Q: The target is a histidine phosphatase family protein: MKELYLIRHGETDLNKKGIVQGRGVNSSLNETGRRQAAQFHEQYKEAGFEKIYISSLLRTYESIEPFVQMDIPVERFAELDEISWGRHEGQVSGNSYREFHDLIKAWKQGQVSNRISGGESPLEVQERLQIFLKHLDQTEEKKVLICSHGRSMRILLCTLFNRTLQEMDAYPHHNLCLYVVRWDGHDARMIRENDLSHLHA

The starting nanobody, numbered sequentially along its chain, is: QVQLQESGGGLVQAGGSLRLSCAASGSLFSLYNFGWYRQAPGKEREFVAAIARSGITYYADSVKGRFTISRDNAKNTVYLQMNSLKPEDTAVYYCAVGSDGIYYLDYWGQGTQVTVSS

A model of the two together, with the target as the first chain:
């Protein structure tokens, strides 16, 4: 039985502007995001994390950077990366709404293999997250911190709870939000959902 | 969970103005991006305007210079000021909200009818 502390990375300037980042944009946290990371660390530095997992993207490392001096092993998994939004990463154009709208509608209708050209589908993201979960199930650590991204976290939660991917938007998320899940390798139990109590002005 | 309530729709002559309001429930208003969307009969829903949590605004080309989106975080309300209205603006207008990109829409309001007569 493991306790999984799942956090979304802290705020970036692109988050603040409402611009999707995806797997192909390696942005840093902004001032607010660094403050969020420090607040999470202040609240959870004594939680007893035995291992920390991050994606390959800088913003996840920066979100757990306050833990780096605490002698807790940190491991990168590209499998924890955000979904790739392909050609729409890092920008907003007048035509991008239609493509996102049609895609999200298709996903809610169960067409979870659809993707933006050059990007990833929710199904493809789930497949790589399952590789990570198989690794995690083989480890001995009981209490672990996992820092990932908005879409990838929603897909991870669907996978942990054996829910269909068309339901992934049922999981709210915000920068540095916390989900706490107990997991035995097969079944999951929600302990905390979208917890923001460690964040304050 | 966010609940959205639109108001301010109605009948107006071409060239007139209307102001739509979208009241949002909950304590997380300042963390959300909001948008206005519209759907004319027989057409797909289309983007009108969006406002990021930072206050940065985005507009569809068809409404630039005529429509203004704004937000009042103290009142948990988003507005759409619509000037120089045309019959082509006739639609049901929806408020929508998301916590990520401006096109990521988690919750939708029930809509308010805007009818522009010639």
């Amino acid at each position: 039985m493991k306790e999984l502390y799942l956090i979304r990375h802290g705020e970036t300037d692109l988050n603040k502007k409402g611009i999707v980042q995806g797997r192909g944009v390696n942005s840093s946290l902004n001032e607010t995001g660094r403050r969020q990371a420090a607040q999470f660390h202040e609240q959870y530095k004594e939680a007893g994390f035995e291992k920390i997992y991050i994606s390959s993207l800088l913003r996840t490392y920066e979100s757990i950077e306050p833990f780096v001096q605490m002698d807790i092993p940190v491991e990168r998994f590209a499998e924890l990366d955000e979904i790739s939004w392909g050609r729409h990463e890092g920008q907003v154009s007048g035509n991008s709404y239609r493509e996102f709208h049609d895609l999200i509608k298709a996903w809610k209708q169960g067409q979870v293999s659809n993707r933006i050209s050059g990007g990833e589908s929710p199904l493809e993201v789930q497949e790589r997250l399952q590789i990570f979960l198989k690794h995690l199930d083989q480890t001995e650590e009981k209490k672990v911190l996992i820092c990932s991204h908005g879409r990838s976290m929603r897909i991870l939660l669907c996978t942990l709870f054996n829910r269909t991917l068309q339901e992934m938007d049922a999981y709210p998320h915000h920068n540095l939000c916390l989900y706490v899940v107990r997991w035995d390798g097969h079944d999951a139990r929600m302990i905390r959902e979208n917890d923001l109590s460690h964040l304050h002005a | 969970q966010v609940q959205l309530q639109e108001s301010g729709g109605g009948l107006v002559q071409a060239g007139g103005s209307l102001r739509l309001s979208c009241a949002a429930s909950g304590s997380l208003f300042s963390l959300y991006n909001f948008g206005w969307y519209r759907q004319a009969p027989g057409k797909e829903r289309e983007f009108v305007a969006a406002i990021a949590r930072s206050g940065i605004t985005y507009y569809a080309d068809s409404v630039k210079g005529r429509f203004t989106i704004s937000r009042d975080n103290a009142k948990n309300t988003v507005y759409l000021q619509m000037n120089s209205l045309k019959p082509e603006d006739t639609a049901v207008y929806y408020c929508a909200v998301g916590s990520d990109g401006i096109y990521y829409l988690d919750y939708w309001g029930q809509g308010t009818q805007v009818t522009v007569s010639s």

A: All structures and binding effects here are a model's predictions, with nothing measured.

Q: Does L31K with Y58H do anything to binding at all?

A: Yes, it is predicted to weaken it, so the starting design remains the baseline. Lys31 rests against target His174 as leucine does. His58, however, loses tyrosine's hydrogen bond to the target's Lys17 backbone and only grazes Val92. The shorter ring may be responsible, though the replacements are not separated.

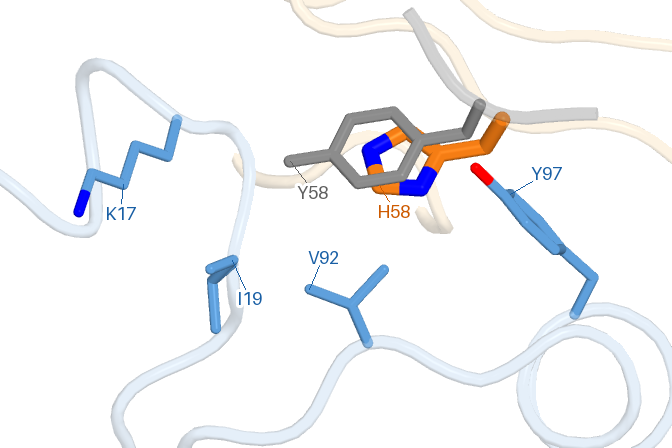
Y58H, with the old side chain gray, the new one orange, and target Lys17, Val92 and Tyr97 blue. Throughout, dashed lines are the polar contacts of just the one model drawn; the description keeps to bonds found in a majority of the models.

Q: Is L28H with Y104D deleterious to binding?

A: No, it is predicted to be advantageous, and this mutant becomes the baseline. In CDR3, Tyr104 lies against target Trp85, Phe100, Ile104 and Arg151; aspartate trades that packing for a salt bridge with Arg151. In CDR1, His28 settles against target Leu196, which leucine only brushes. Pairing with the arginine plausibly helps, but either replacement could contribute.

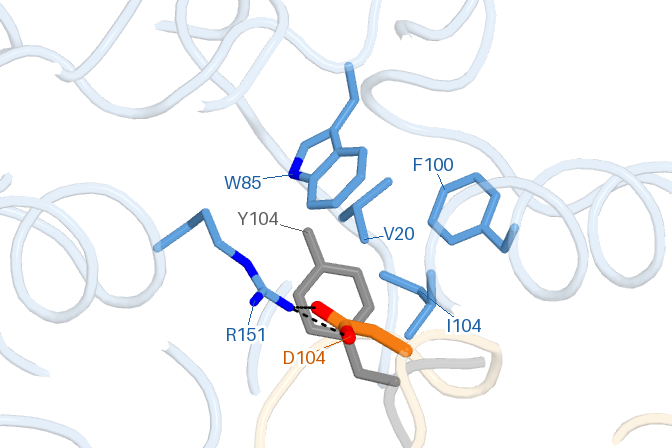
Y104D beside target Trp85, Phe100, Ile104 and Arg151.

Q: What is the expected outcome of R53K with Y103F?

A: Probably improved binding, and both are carried forward. In CDR2, Lys53 keeps the salt bridge to target Glu11 and the hydrogen bond to Asn175, without arginine's close approach to the target's positive Arg8. Phe103 gives up a hydrogen bond to the target's Ser93 backbone but stays against Ser96, Tyr97 and Phe100. Reduced repulsion is one possible reason for the pair's gain.

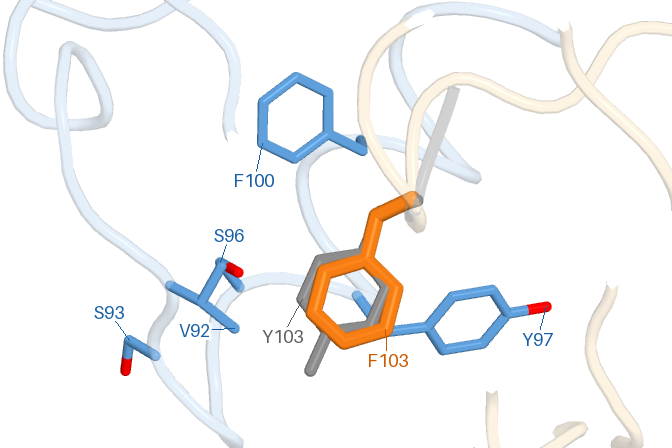
Y103F beside target Ser93, Ser96, Tyr97 and Phe100.

Q: If S54G were made, would binding suffer?

A: No, predicted binding would actually improve, so Gly54 joins the baseline. Ser54 touches target Lys16 and hydrogen-bonds to its backbone. Glycine makes a backbone-to-backbone bond there, and the binder's neighbouring Lys53 gains packing against target Glu11, Asn15 and Lys16. Glycine's flexibility may let CDR2 sit more snugly.

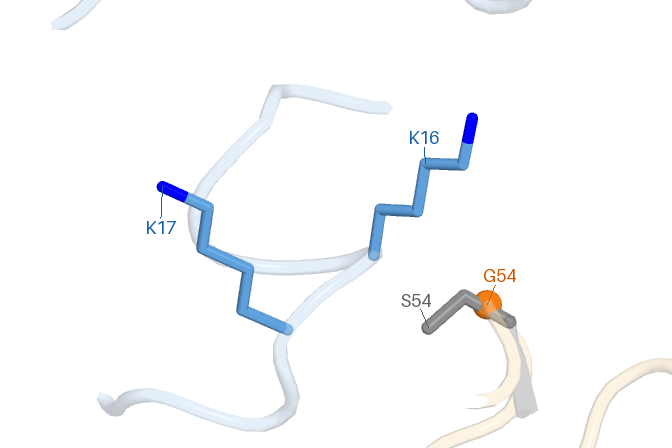
S54G beside target Lys16 and Lys17.

Q: What's the likely effect of I56L with S99T?

A: Likely no real change in computed binding, and the baseline stays. Leu56 in CDR2 meets target Lys17 as isoleucine does. Thr99 in CDR3 keeps serine's hydrogen bond to the target's His173 backbone, losing a bond to Arg8 while adding contact with His174, perhaps an even trade.

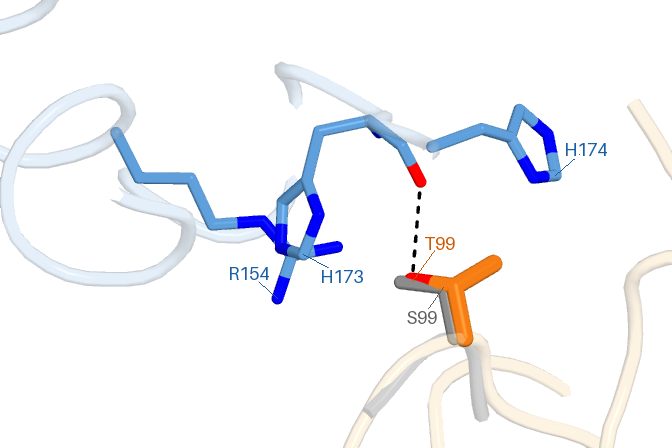
S99T beside target Arg154, His173 and His174.

Q: Is the mutant with G101R and F103W predicted to bind more strongly?

A: No, it appears to bind far more weakly and is dropped. Gly101 in CDR3 only skims target Gly18, Ile19 and Val20. Arginine presses against target Val20 and Trp85, bringing positive charge near Arg151. Trp103 keeps target Tyr97 and Phe100 but exchanges Val92 and Ser96 for Val20. The binder's Ser99 also loses its bond to target Arg8. Repulsion and crowding could both disturb the loop.

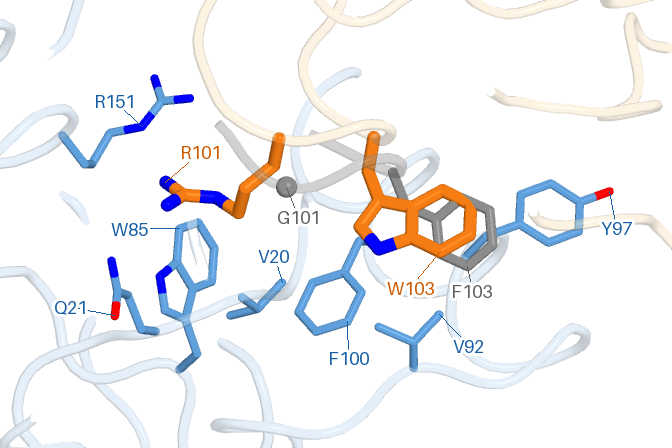
G101R and F103W beside target Val20, Trp85, Tyr97, Phe100 and Arg151.

Q: Does Y32F do anything to binding?

A: Not really, it's predicted to be neutral and is not kept. This CDR1 ring still leans on target His174 without tyrosine's hydrogen bond to it, suggesting that the hydroxyl adds little.

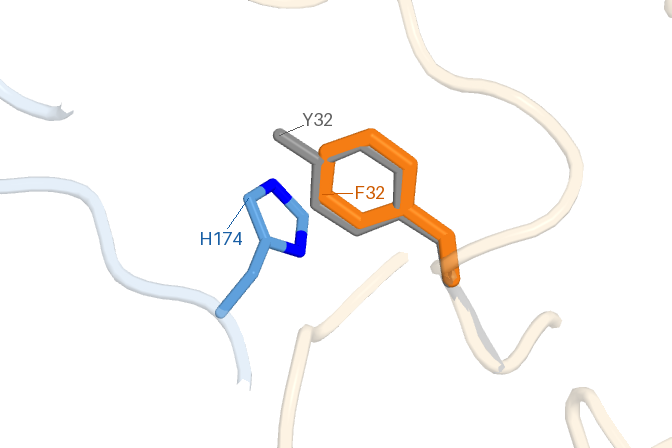
Y32F beside target His174.

Q: Is S99P with L105I deleterious?

A: No, it is modelled as neutral, leaving the baseline unchanged. Pro99 stays against target His173 but loses serine's hydrogen bonds to Arg8 and His173, which therefore seem dispensable. At CDR3 position 105, either side chain hardly reaches the target.

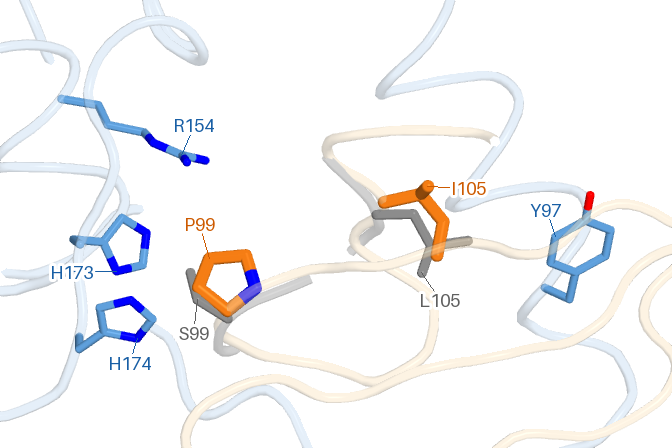
S99P and L105I with target Tyr97, Arg154, His173 and His174.

Q: What outcome is expected from I102V?

A: Probably unchanged binding, so Ile102 stays. Valine preserves the backbone-to-backbone hydrogen bond with target Gly18 and the packing against Gly18 and Val92. Isoleucine's extra carbon apparently matters little.

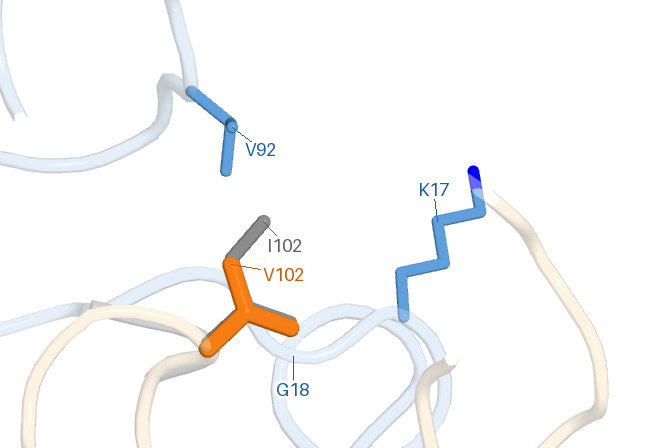
I102V beside target Lys17, Gly18 and Val92.

Q: If Y58F and D100I were made, would binding suffer?

A: Yes, predicted binding would suffer greatly, and neither is kept. Phe58 still touches target Val92 but cannot hydrogen-bond to the Lys17 backbone. Asp100 in CDR3, although near the target's negative Glu82, makes a salt bridge with Arg8 and a hydrogen bond to Asn15. Isoleucine substitutes packing against target Gly150, Arg151 and His173, which seems poor compensation for the lost polar contacts.

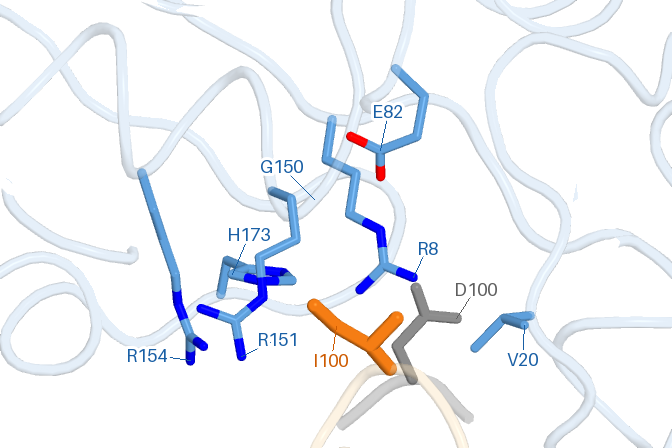
D100I beside target Arg8, Glu82, Gly150, Arg151 and His173.

Q: What's the likely effect of H28L with D104Q?

A: Likely no real change in modelled binding, so the baseline holds. The restored Leu28 lies against target His174 and Leu196. Gln104 touches target Trp85 and swaps the Arg151 salt bridge for a hydrogen bond. A neutral polar partner may suffice for that arginine, unless the replacements offset each other.

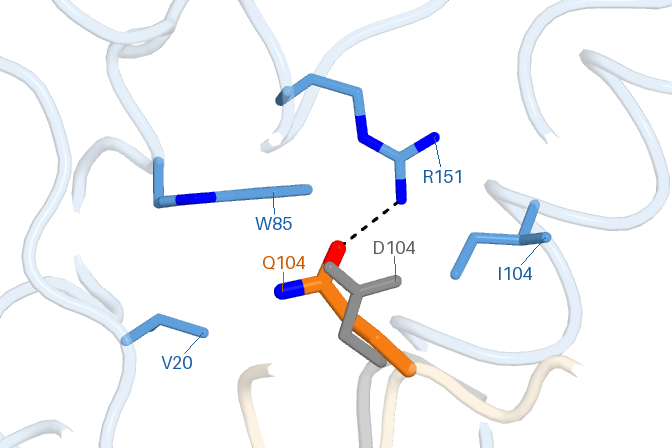
D104Q beside target Trp85, Ile104 and Arg151.

Q: Is the L105W mutant predicted to bind more strongly?

A: No, it appears comparable, and Leu105 remains. Even tryptophan only brushes target Ile104 and Lys108, so despite some contact shifts elsewhere, the added bulk seems to find nothing to fill.

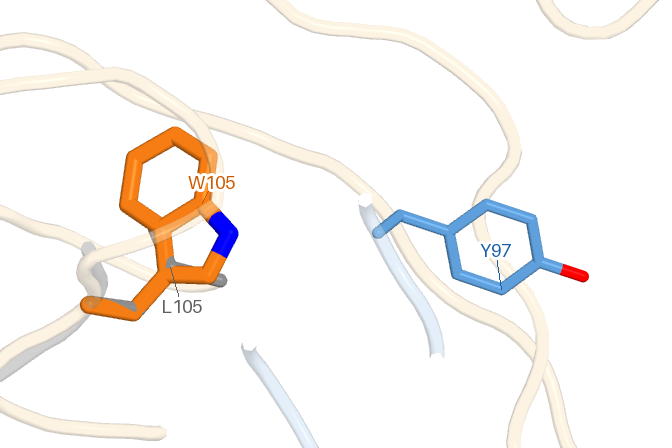
L105W with target Tyr97.

Q: Does L31R affect binding at all?

A: Not really, the prediction is neutral, and Leu31 stays. Both side chains rest on target His174. Tolerance of a positive charge here hints that Y58H is the costly half of the earlier pairing with L31K.

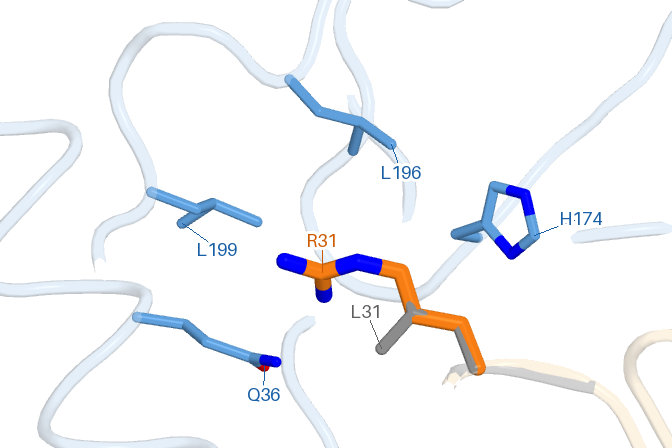
L31R beside target His174, Leu196 and Leu199.

Q: Is D104E with Y107F deleterious to binding?

A: No, it is computed to be neutral, and neither is adopted. The longer Glu104 retains the salt bridge to target Arg151 and reaches Trp85 and Ile104, while the binder's Ser99 loses contacts with target Arg8 and His173. At the end of CDR3, Phe107 gives up only a faint touch on target Asp169. Either acid seems suitable at binder position 104.

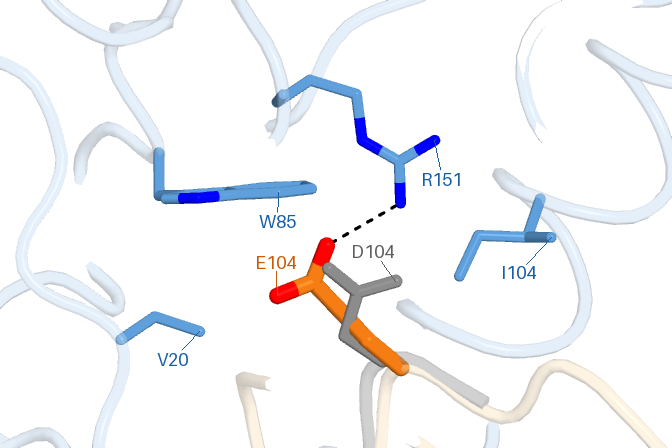
D104E beside target Trp85, Ile104 and Arg151.

Q: What is the expected outcome of D100I alone?

A: Probably diminished binding, so Asp100 stays. Isoleucine again exchanges the links to target Arg8 and Asn15 for packing against Gly150, Arg151 and His173, suggesting that this arginine-rich site prefers an acid. The loss is smaller than with Y58F included, which implies that the binder's Tyr58 hydroxyl also matters.

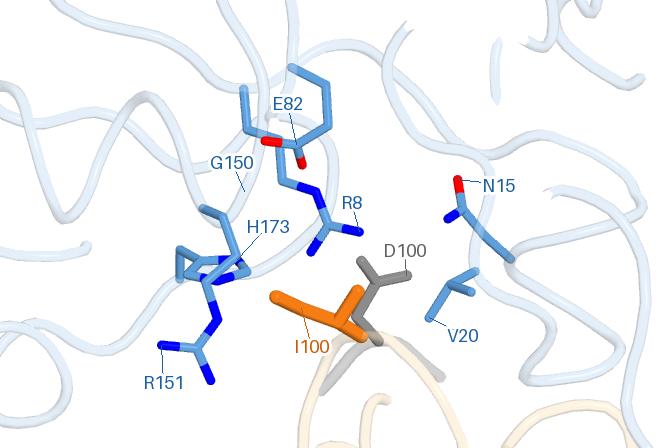
D100I beside target Arg8, Asn15, Gly150, Arg151 and His173.

Q: Which design comes out best overall?

A: The one carrying L28H, R53K, S54G, Y103F and Y104D, predicted to bind far better than the start: QVQLQESGGGLVQAGGSLRLSCAASGSHFSLYNFGWYRQAPGKEREFVAAIAKGGITYYADSVKGRFTISRDNAKNTVYLQMNSLKPEDTAVYYCAVGSDGIFDLDYWGQGTQVTVSS

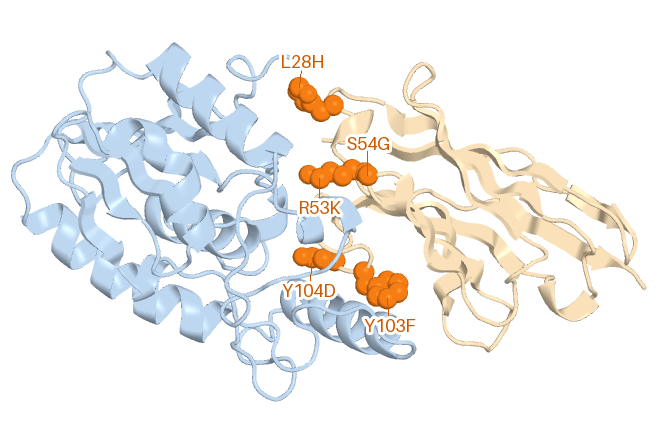
The final complex, with the target pale blue, the binder pale orange, and side chains that differ from the start as orange spheres.

Q: What does this target want from a binder?

A: The predictions favor a CDR3 that complements the target's arginines: Asp100 for Arg8, and an acid, or perhaps glutamine, at 104 for Arg151. They also favor Phe103 against target Tyr97 and Phe100, and isoleucine or valine at 102 against target Gly18 and Val92.

In CDR2, they favor Lys53 paired with target Glu11, and Gly54 and Tyr58 bonding to the target's backbone at Lys16 and Lys17. Of the retained replacements, only S54G shows its benefit in isolation. Framework contacts, never varied, add Tyr37 and Phe47 against target Tyr97, and Glu44 paired with target Arg98.

Binder positions 31, 32, 56, 99, 105 and 107 appear to tolerate some change without gain. The predictions argue against a hydrophobic residue like isoleucine at 100, losing the Tyr58 hydroxyl, and combining a bulky positive residue at 101 with a larger ring at 103.